The target is a bacterial SRPBCC family protein.

Target sequence: MPNARMQVTLNADAADVWKVVGPFDAIQTWHPAIGKAELSKDGQRRTLHMPDGSTSVERIVTYDDAAMQYRYAIVDPGPPLKDMLATFTVMSLGGKTVLTWEADFDAVPGAPVDKVKAMLEHIFGAAKPWLVERFGAA

Starting binder sequence: MKIKLSEEERKKLDEILKEFFEVLDEIDAKTSREEAFEKLLDVIIKAAEQGVFPHFYIFLFFNVAKYDLSKEEEKEALKKKIKKELKKLI

Structure prediction before any mutation:
């Protein structure tokens, strides 16, 4: 089962990082590829609006505020993805923060899985400059 | 939303676009959909590695996968969409 993973260590308390990145619609503030995020009425889905007008709908699978973690799935992700389940975790480590963003995914038939994995890791990694500037590199 | 690019960032974007369109022009009716996607994905990964602004290489990644680029009308549709998106962003 293919897995894509990004991790960054930040020079801030995990609770302070979680306040910024933990709300499900907060991604519009910390990821450069997201123009706008809208929550559904029940808060269980986010619709991400890209600047080109396209959208991605993502639903919460689990949200654990005490563990500073959520897991979500992309609803009908479309090519090159067949399926994706992501885990987003903020963890305290010695007074600093380790932020991990990973996804278990399937690619559509014929897609080069290793290259799809590499692209997902670049997509997750695109958030690092904002996070490091906001919270400090560790 | 407009993205402001430094001269260095603009140069990198222009080089990537040139390579992307050159690869796209080499793709023809004998190129399988899978081979076409892989060839263009190599250019998109290079764009990400060189720090081309994330919105654009992410846009390319998800849009290239949606076309059957063995067909000329779909190649032209993709070119048109890329040019339209660039005009909106920069």
């Amino acid at each position: 089962m293919p897995n894509a993973r990004m991790q960054v260590t930040l020079n801030a308390d995990a609770a302070d990082v979680w306040k910024v990145v933990g709300p499900f619609d907060a991604i519009q503030t910390w990821h450069p590829a997201i123009g706008k995020a809208e929550l559904s009425k029940d808060g269980q889905r986010r619709t991400l609006h890209m600047p080109d007008g396209s959208t991605s709908v993502e639903r919460i699978v689990t949200y654990d505020d005490a563990a500073m973690q959520y897991r979500y799935a992309i609803v009908d992700p479309g090519p090159p993805l067949k399926d994706m389940l992501a885990t987003f975790t903020v963890m305290s480590l010695g007074g600093k923060t380790v932020l991990t963003w990973e996804a278990d995914f399937d690619a559509v038939p014929g897609a080069p899985v290793d290259k799809v994995k590499a692209m997902l890791e670049h997509i997750f990694g695109a958030a690092k400059p904002w996070l490091v500037e906001r919270f400090g590199a560790a | 939303m407009k993205i402001k690019l430094s001269e260095e960032e603009r140069k990198k974007l222009d080089e990537i676009l040139k390579e992307f369109f050159e690869v796209l022009d080499e793709i023809d009716a004998k190129t399988s959909r899978e081979e076409a996607f892989e060839k263009l994905l190599d250019v998109i990964i290079k764009a990400a590695e060189q720090g081309v602004f994330p919105h654009f290489y992410i846009f390319l990644f998800f849009n290239v996968a949606k076309y059957d680029l063995s067909k000329e009308e779909e190649k032209e549709a993709l070119k048109k969409k890329i040019k339209k998106e660039l005009k909106k962003l920069i």

All structures and binding outcomes here are predicted by computer, not measured.

Round 1 makes the edit A48V in the starting binder, our first template. The variant's engagement with the target likely fades. Ala48, in the binder's second helix, rests against target His122, and the larger valine also reaches target Met119. However, binder Tyr57 loses its hydrogen bond to the His122 backbone, and binder Leu41 leaves Met119. The extra bulk may unsettle its neighbours, and the template keeps alanine.

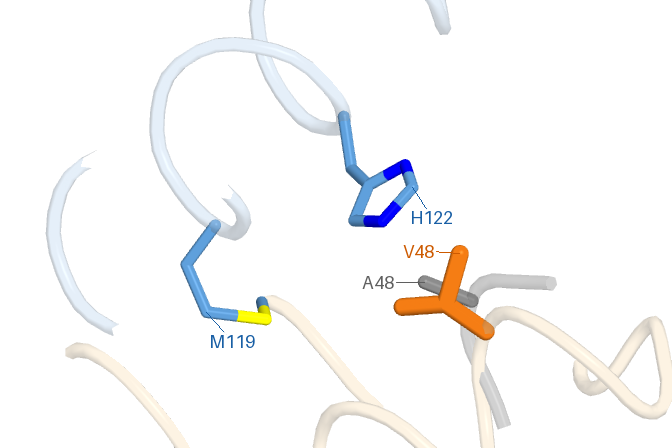
A48V beside target Met119 and His122, with the old side chain gray, the new one orange and target residues blue. Only one of the repeated predictions is pictured each time, with dashes for its possible hydrogen bonds; the text goes by what most predictions agree on, which may be fewer bonds.

Round 2 combines I44L+F59I+F62M. One would expect this variant to bind more weakly than the template. Leu44 preserves the contact with target Met119, and Ile59, in the third helix, adds target Met50 to its contact with Asp52. The ring of Phe62 lies against target Pro80 and Ile123, whereas methionine touches only Pro79. Losing the ring is a plausible cost, though three simultaneous edits leave the cause open. None is kept.

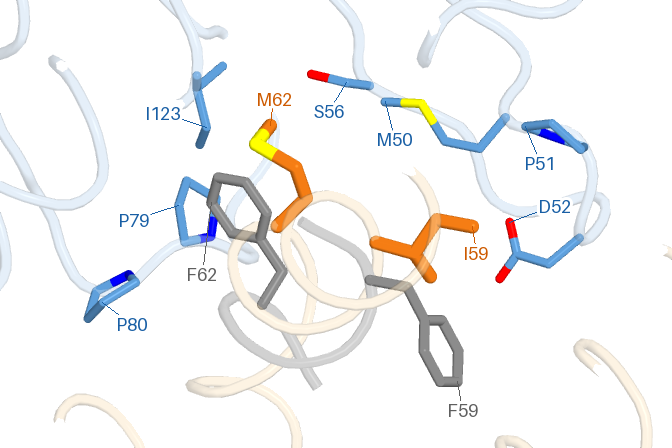
F62M and F59I near target Met50, Asp52, Pro79, Pro80 and Ile123.

Round 3 tests E34N. Given this edit, the model would expect improved binding. Both glutamate and asparagine sit against Gly110 in a target loop, so the contacts do not explain the gain. A shorter, neutral side chain may simply be easier to accommodate beside the loop's backbone. This variant becomes the template.

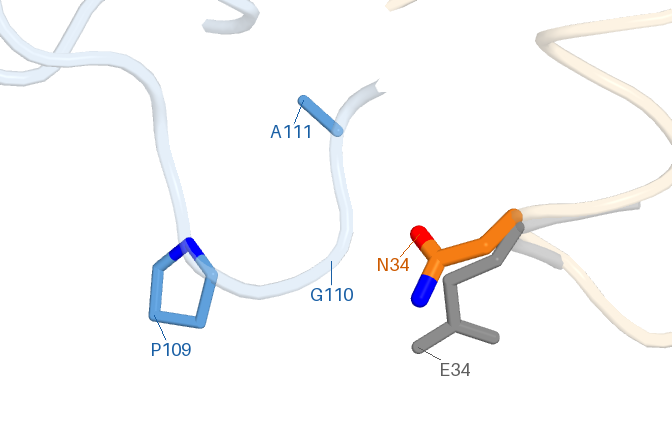
E34N beside target Pro109, Gly110 and Ala111.

Round 4 brings E38S+I58T+A65G. Engagement with the target likely fades sharply. Binder Glu38 forms a salt bridge with target Lys115, and serine offers only hydrogen bonding in its place. Thr58 keeps isoleucine's contact with target Ile123 and adds Ala33. Ala65 nestles against target Pro79 and Pro80, while glycine merely grazes Pro79. The lost charge and the lost methyl group are both suspects, and the template stands.

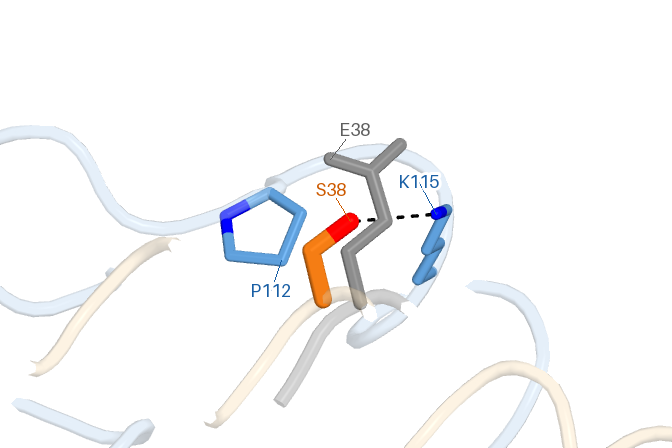
E38S beside target Pro112 and Lys115.

In round 5 the edit is F37I. One would expect the variant to bind far more weakly than the template. Phe37, in the binder's second helix, spans target Pro80 and Pro112; isoleucine misses the first and hardly reaches the second. Aromatic faces stack well on proline rings, and this single edit suggests that hydrophobicity is insufficient without that shape and reach. Phe37 stays.

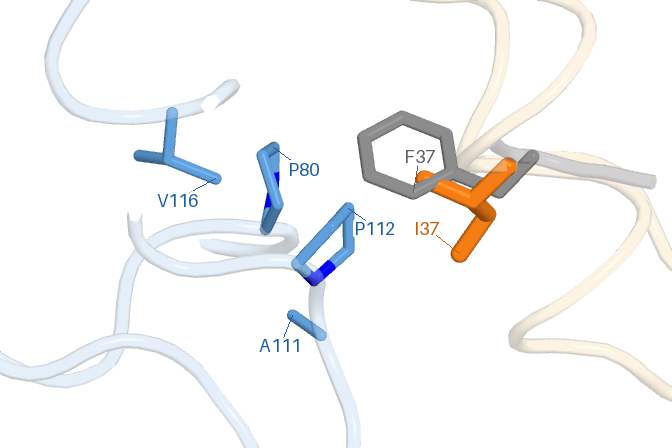
F37I among target Pro80, Ala111, Pro112 and Val116.

Round 6 tries E38Q, for which the model would expect diminished binding. Glutamine is nearly the same size as glutamate and still lies along target Pro112 and Lys115, but being neutral, it cannot form the salt bridge. This is a clean comparison, and it points to the negative charge as the useful feature. The template is unchanged.

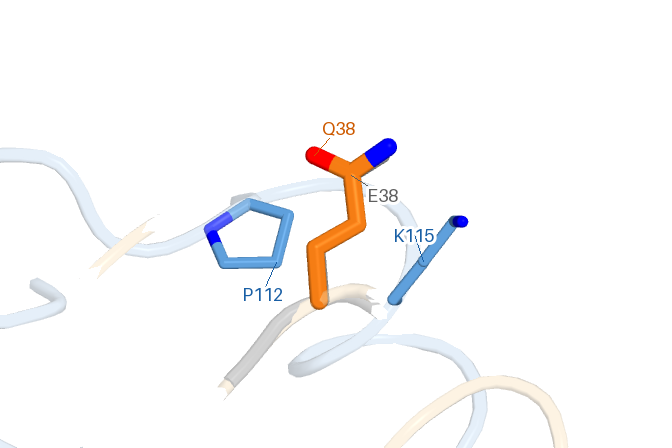
E38Q next to target Pro112 and Lys115.

Round 7 introduces I45L. The variant's engagement likely remains steady. Binder Ile45 touches Lys115 and Met119 on a target helix, and leucine holds both while adding Ala118. The site appears to accept either aliphatic shape, and an extra contact need not bring a benefit. Ile45 is retained.

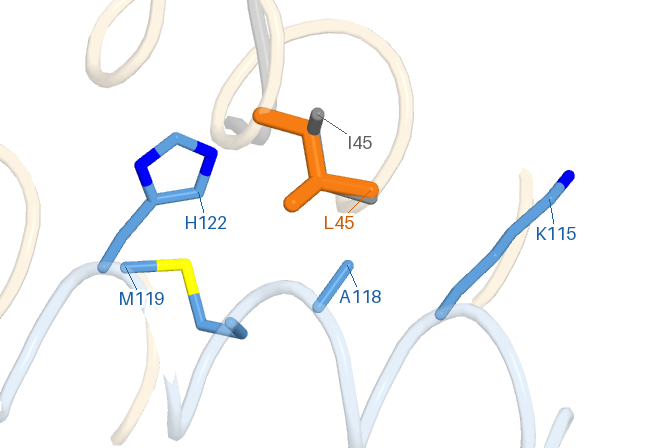
I45L facing target Lys115, Ala118, Met119 and His122.

Round 8 combines N34E+E38N+E49K. One would expect weaker binding than with the template. Position 34 returns to glutamate, still against target Gly110, and position 49 only brushes target His122 with either charge. Asn38 hydrogen-bonds to target Lys115 but gives up the salt bridge and the contact with Pro112. A new salt bridge between binder Lys81 and target Asp52 evidently does not compensate. The result agrees with rounds 3 and 6, and the edits are dropped.

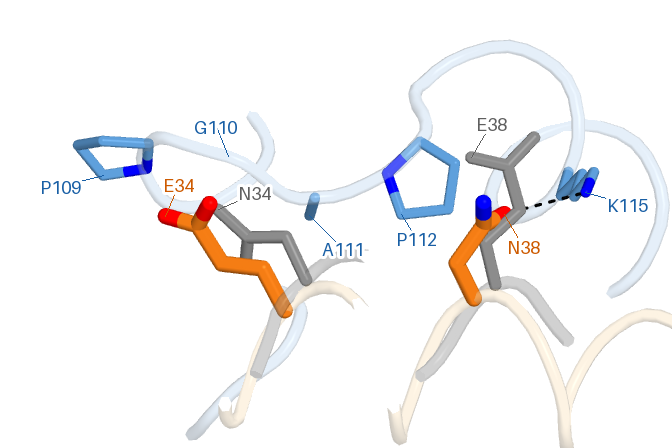
E38N and N34E near target Gly110, Pro112 and Lys115.

Round 9 makes E38D+H55E+I58T. Given these edits, the model would expect improved binding. Asp38, though shorter than glutamate, keeps the salt bridge to target Lys115 and the contact with Pro112. In the third helix, His55 touches target Ala33 and Pro51, whereas Glu55 meets Pro32. Thr58 picks up Ala33 while holding target Ile123, and binder Tyr57 settles against target His122.

No one edit can be credited. Notice, though, that I58T also appears in round 4, so threonine is unlikely to account for that large loss by itself. All three edits enter the new template.

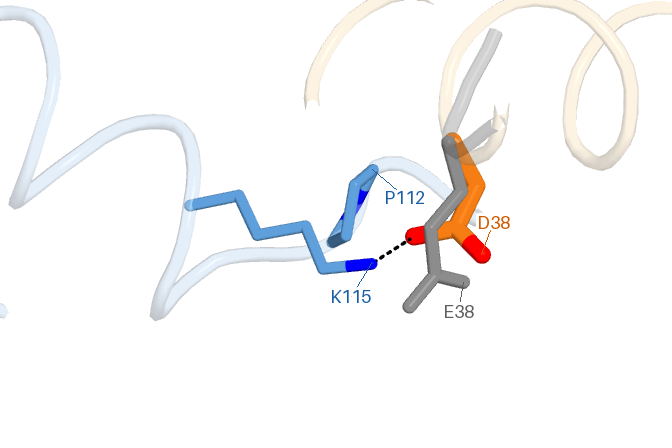
E38D beside target Pro112 and Lys115.

Round 10 tests I44L+F62M+K66R. Engagement likely falls off steeply. Leu44 again keeps target Met119. Arg66 skims target Gly78 and Pro79, where lysine has no lasting contact. Met62 abandons target Pro80 for Met50, and binder Phe61 loses target Val116. As in round 2, removing the Phe62 ring may be the cost, but I44L accompanies it both times, so the two cannot be separated. The template stands.

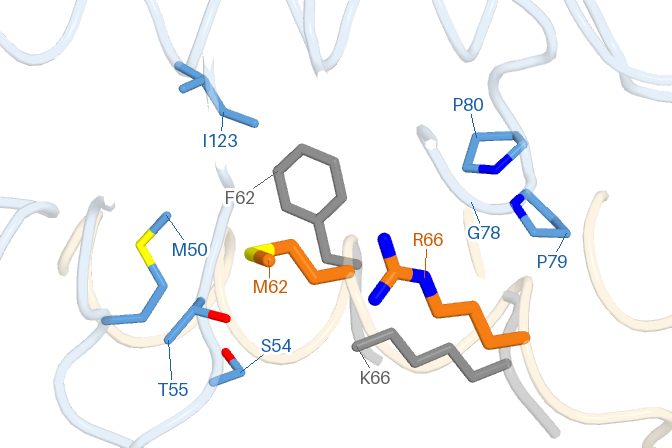
F62M and K66R near target Met50, Gly78, Pro79 and Pro80.

Round 11 brings N34M+D38F+D42V. One would expect this variant to bind much more weakly than the template. Binder Asp38 and Asp42, one helical turn apart, both pair with target Lys115, and the edits remove both salt bridges. Phe38 instead meets target Pro80, Ala111 and Pro112, Val42 merely leans on Lys115, and Met34 moves from target Gly110 to Pro79. The whole binder shifts, suggesting that the charge pairs help position it and that added nonpolar surface is a poor substitute. These edits are discarded.

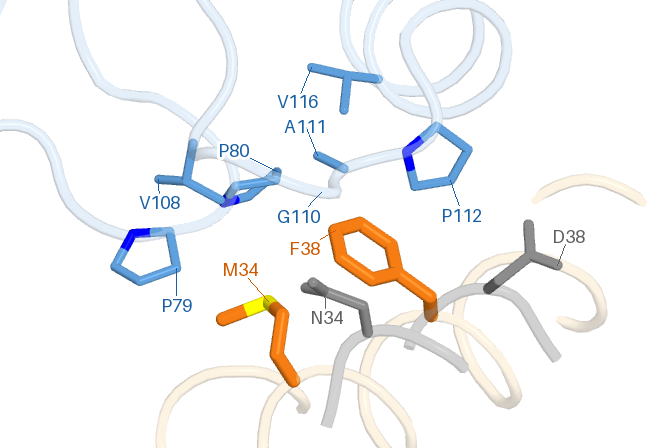
D38F and N34M near target Pro79, Pro80, Gly110, Ala111 and Pro112.

Round 12 combines F61V+F62L+L89F, and the model would expect greatly diminished binding. Binder Phe61 fills the space among target Pro80, Val116, Met119 and Ile123; valine reaches only Met119. Leu62 trades target Pro80 for Met50, and in the fourth helix Phe89 loses leucine's contact with target Pro51. Removing two adjacent rings probably hollows out the hydrophobic centre of the interface, although each edit's share is unknown. Nothing is carried forward.

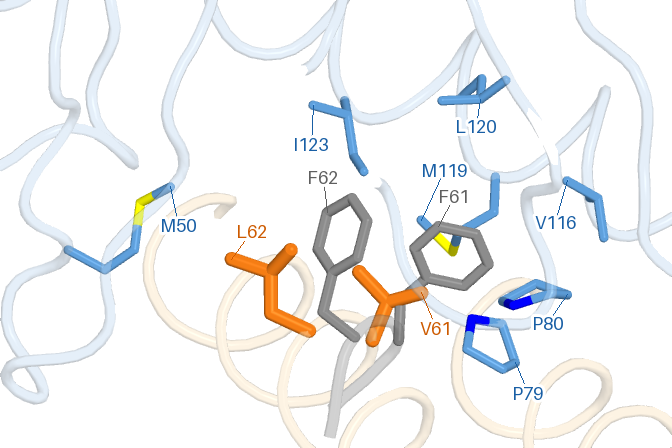
F61V and F62L among target Met50, Pro80, Val116, Met119 and Ile123.

Round 13 tries A65G alone. The variant's engagement likely fades. Without alanine's methyl group, the position loses target Pro80 and scarcely meets Pro79, while binder Phe37 and Asp38 both slip off target Pro112. Glycine also tends to destabilize helices, so fit and rigidity may both suffer. This edit could explain part of the loss in round 4. Ala65 stays.

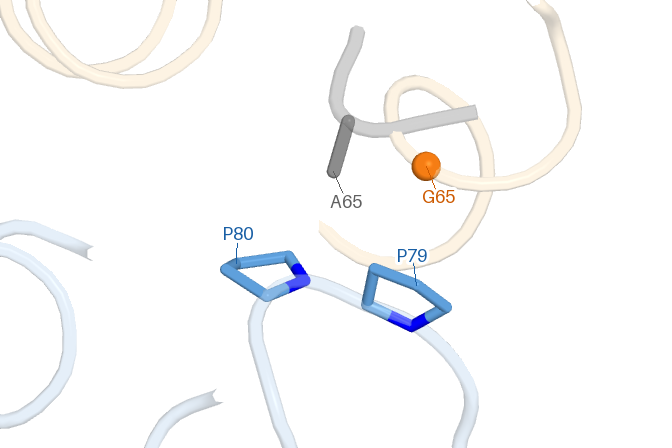
A65G opposite target Pro79 and Pro80.

Round 14 makes L41Y+K81E+L89Y. One would expect looser binding than with the template. Tyr41 keeps leucine's contacts with target Pro112 and Lys115 and extends to Pro80, but binder Phe37 loses that proline, as though the two rings compete. Glu81 gives up lysine's faint contact with target Asp52, whose charge it now shares, and Tyr89 leaves target Pro51. Any of these could contribute, and the template is unchanged.

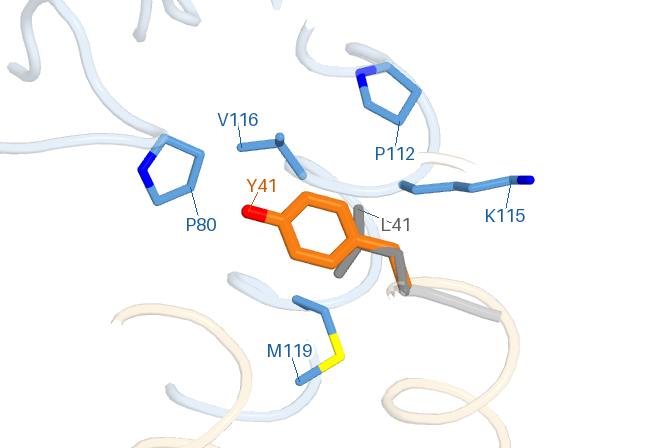
L41Y near target Pro80, Pro112 and Lys115.

Round 15 tests F61A+K66F+E85F. Given these edits, the model would expect severely diminished binding. Like valine before it, Ala61 retains only target Met119, and binder Phe62 loses target Pro80. Position 66 makes no stable contact before or after. Phe85 removes a negative charge beside target Asp52 and adds a contact with Pro51, without rescuing the design. The emptied space at position 61 is the likeliest cause, and the edits are set aside.

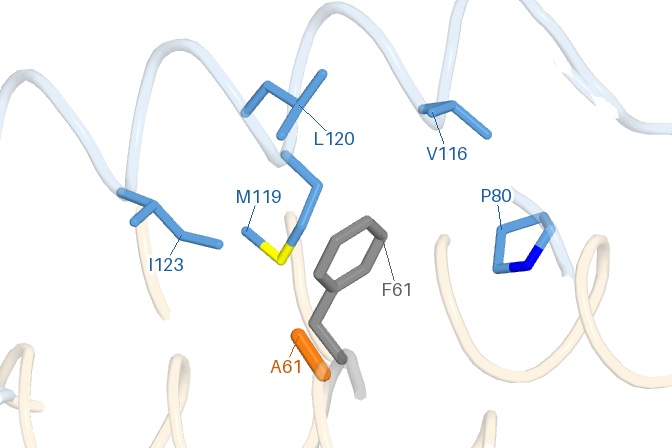
F61A among target Pro80, Val116, Met119, Leu120 and Ile123.

Round 16 returns to A48V, now in the current template. Engagement likely remains steady. Valine again adds target Met119 to His122, while binder Tyr57 loses its packing against both. This time the hydrogen bond from Tyr57 to the His122 backbone survives, which may explain the difference from round 1. An edit's effect can depend on the surrounding sequence. Ala48 is retained.

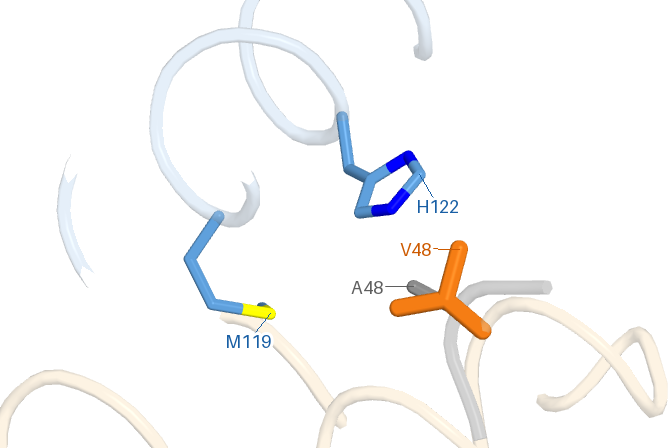
A48V beside target Met119 and His122.

The best design overall comes from round 9 and carries E34N+E38D+H55E+I58T. It is predicted to bind better than the starting design, with a confidently modelled interface.

Final binder sequence: MKIKLSEEERKKLDEILKEFFEVLDEIDAKTSRNEAFDKLLDVIIKAAEQGVFPEFYTFLFFNVAKYDLSKEEEKEALKKKIKKELKKLI

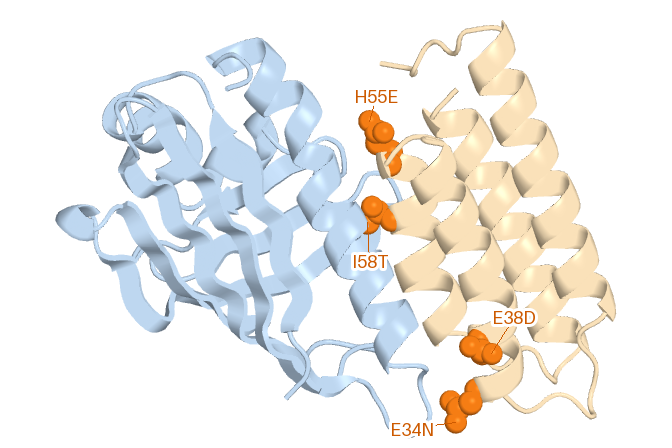
The final complex, with the target pale blue, the binder pale orange and side chains that differ from the start as orange spheres.

Against this target, the predictions favor an aromatic core with acidic residues alongside it. Binder Phe37 spans target Pro80 and Pro112, Phe61 fills the space among target Pro80, Val116, Met119 and Ile123, and Phe62 also covers Pro80. The evidence is direct for Phe37 and comes from combined edits for the other two. Target Lys115 favors a negative charge at binder position 38, either glutamate or aspartate, with Asp42 as a second partner.

Around that core, the predictions favor alanine at binder position 65 against the target's prolines and asparagine over glutamate at 34. Position 45 accepts isoleucine or leucine, valine at 48 offers no advantage over alanine, and Glu55 and Thr58 are supported only as a set with Asp38. The changes to avoid are shrinking the core rings, neutralizing the partners of target Lys115, placing glycine at 65 and adding bulk simply to make more contacts.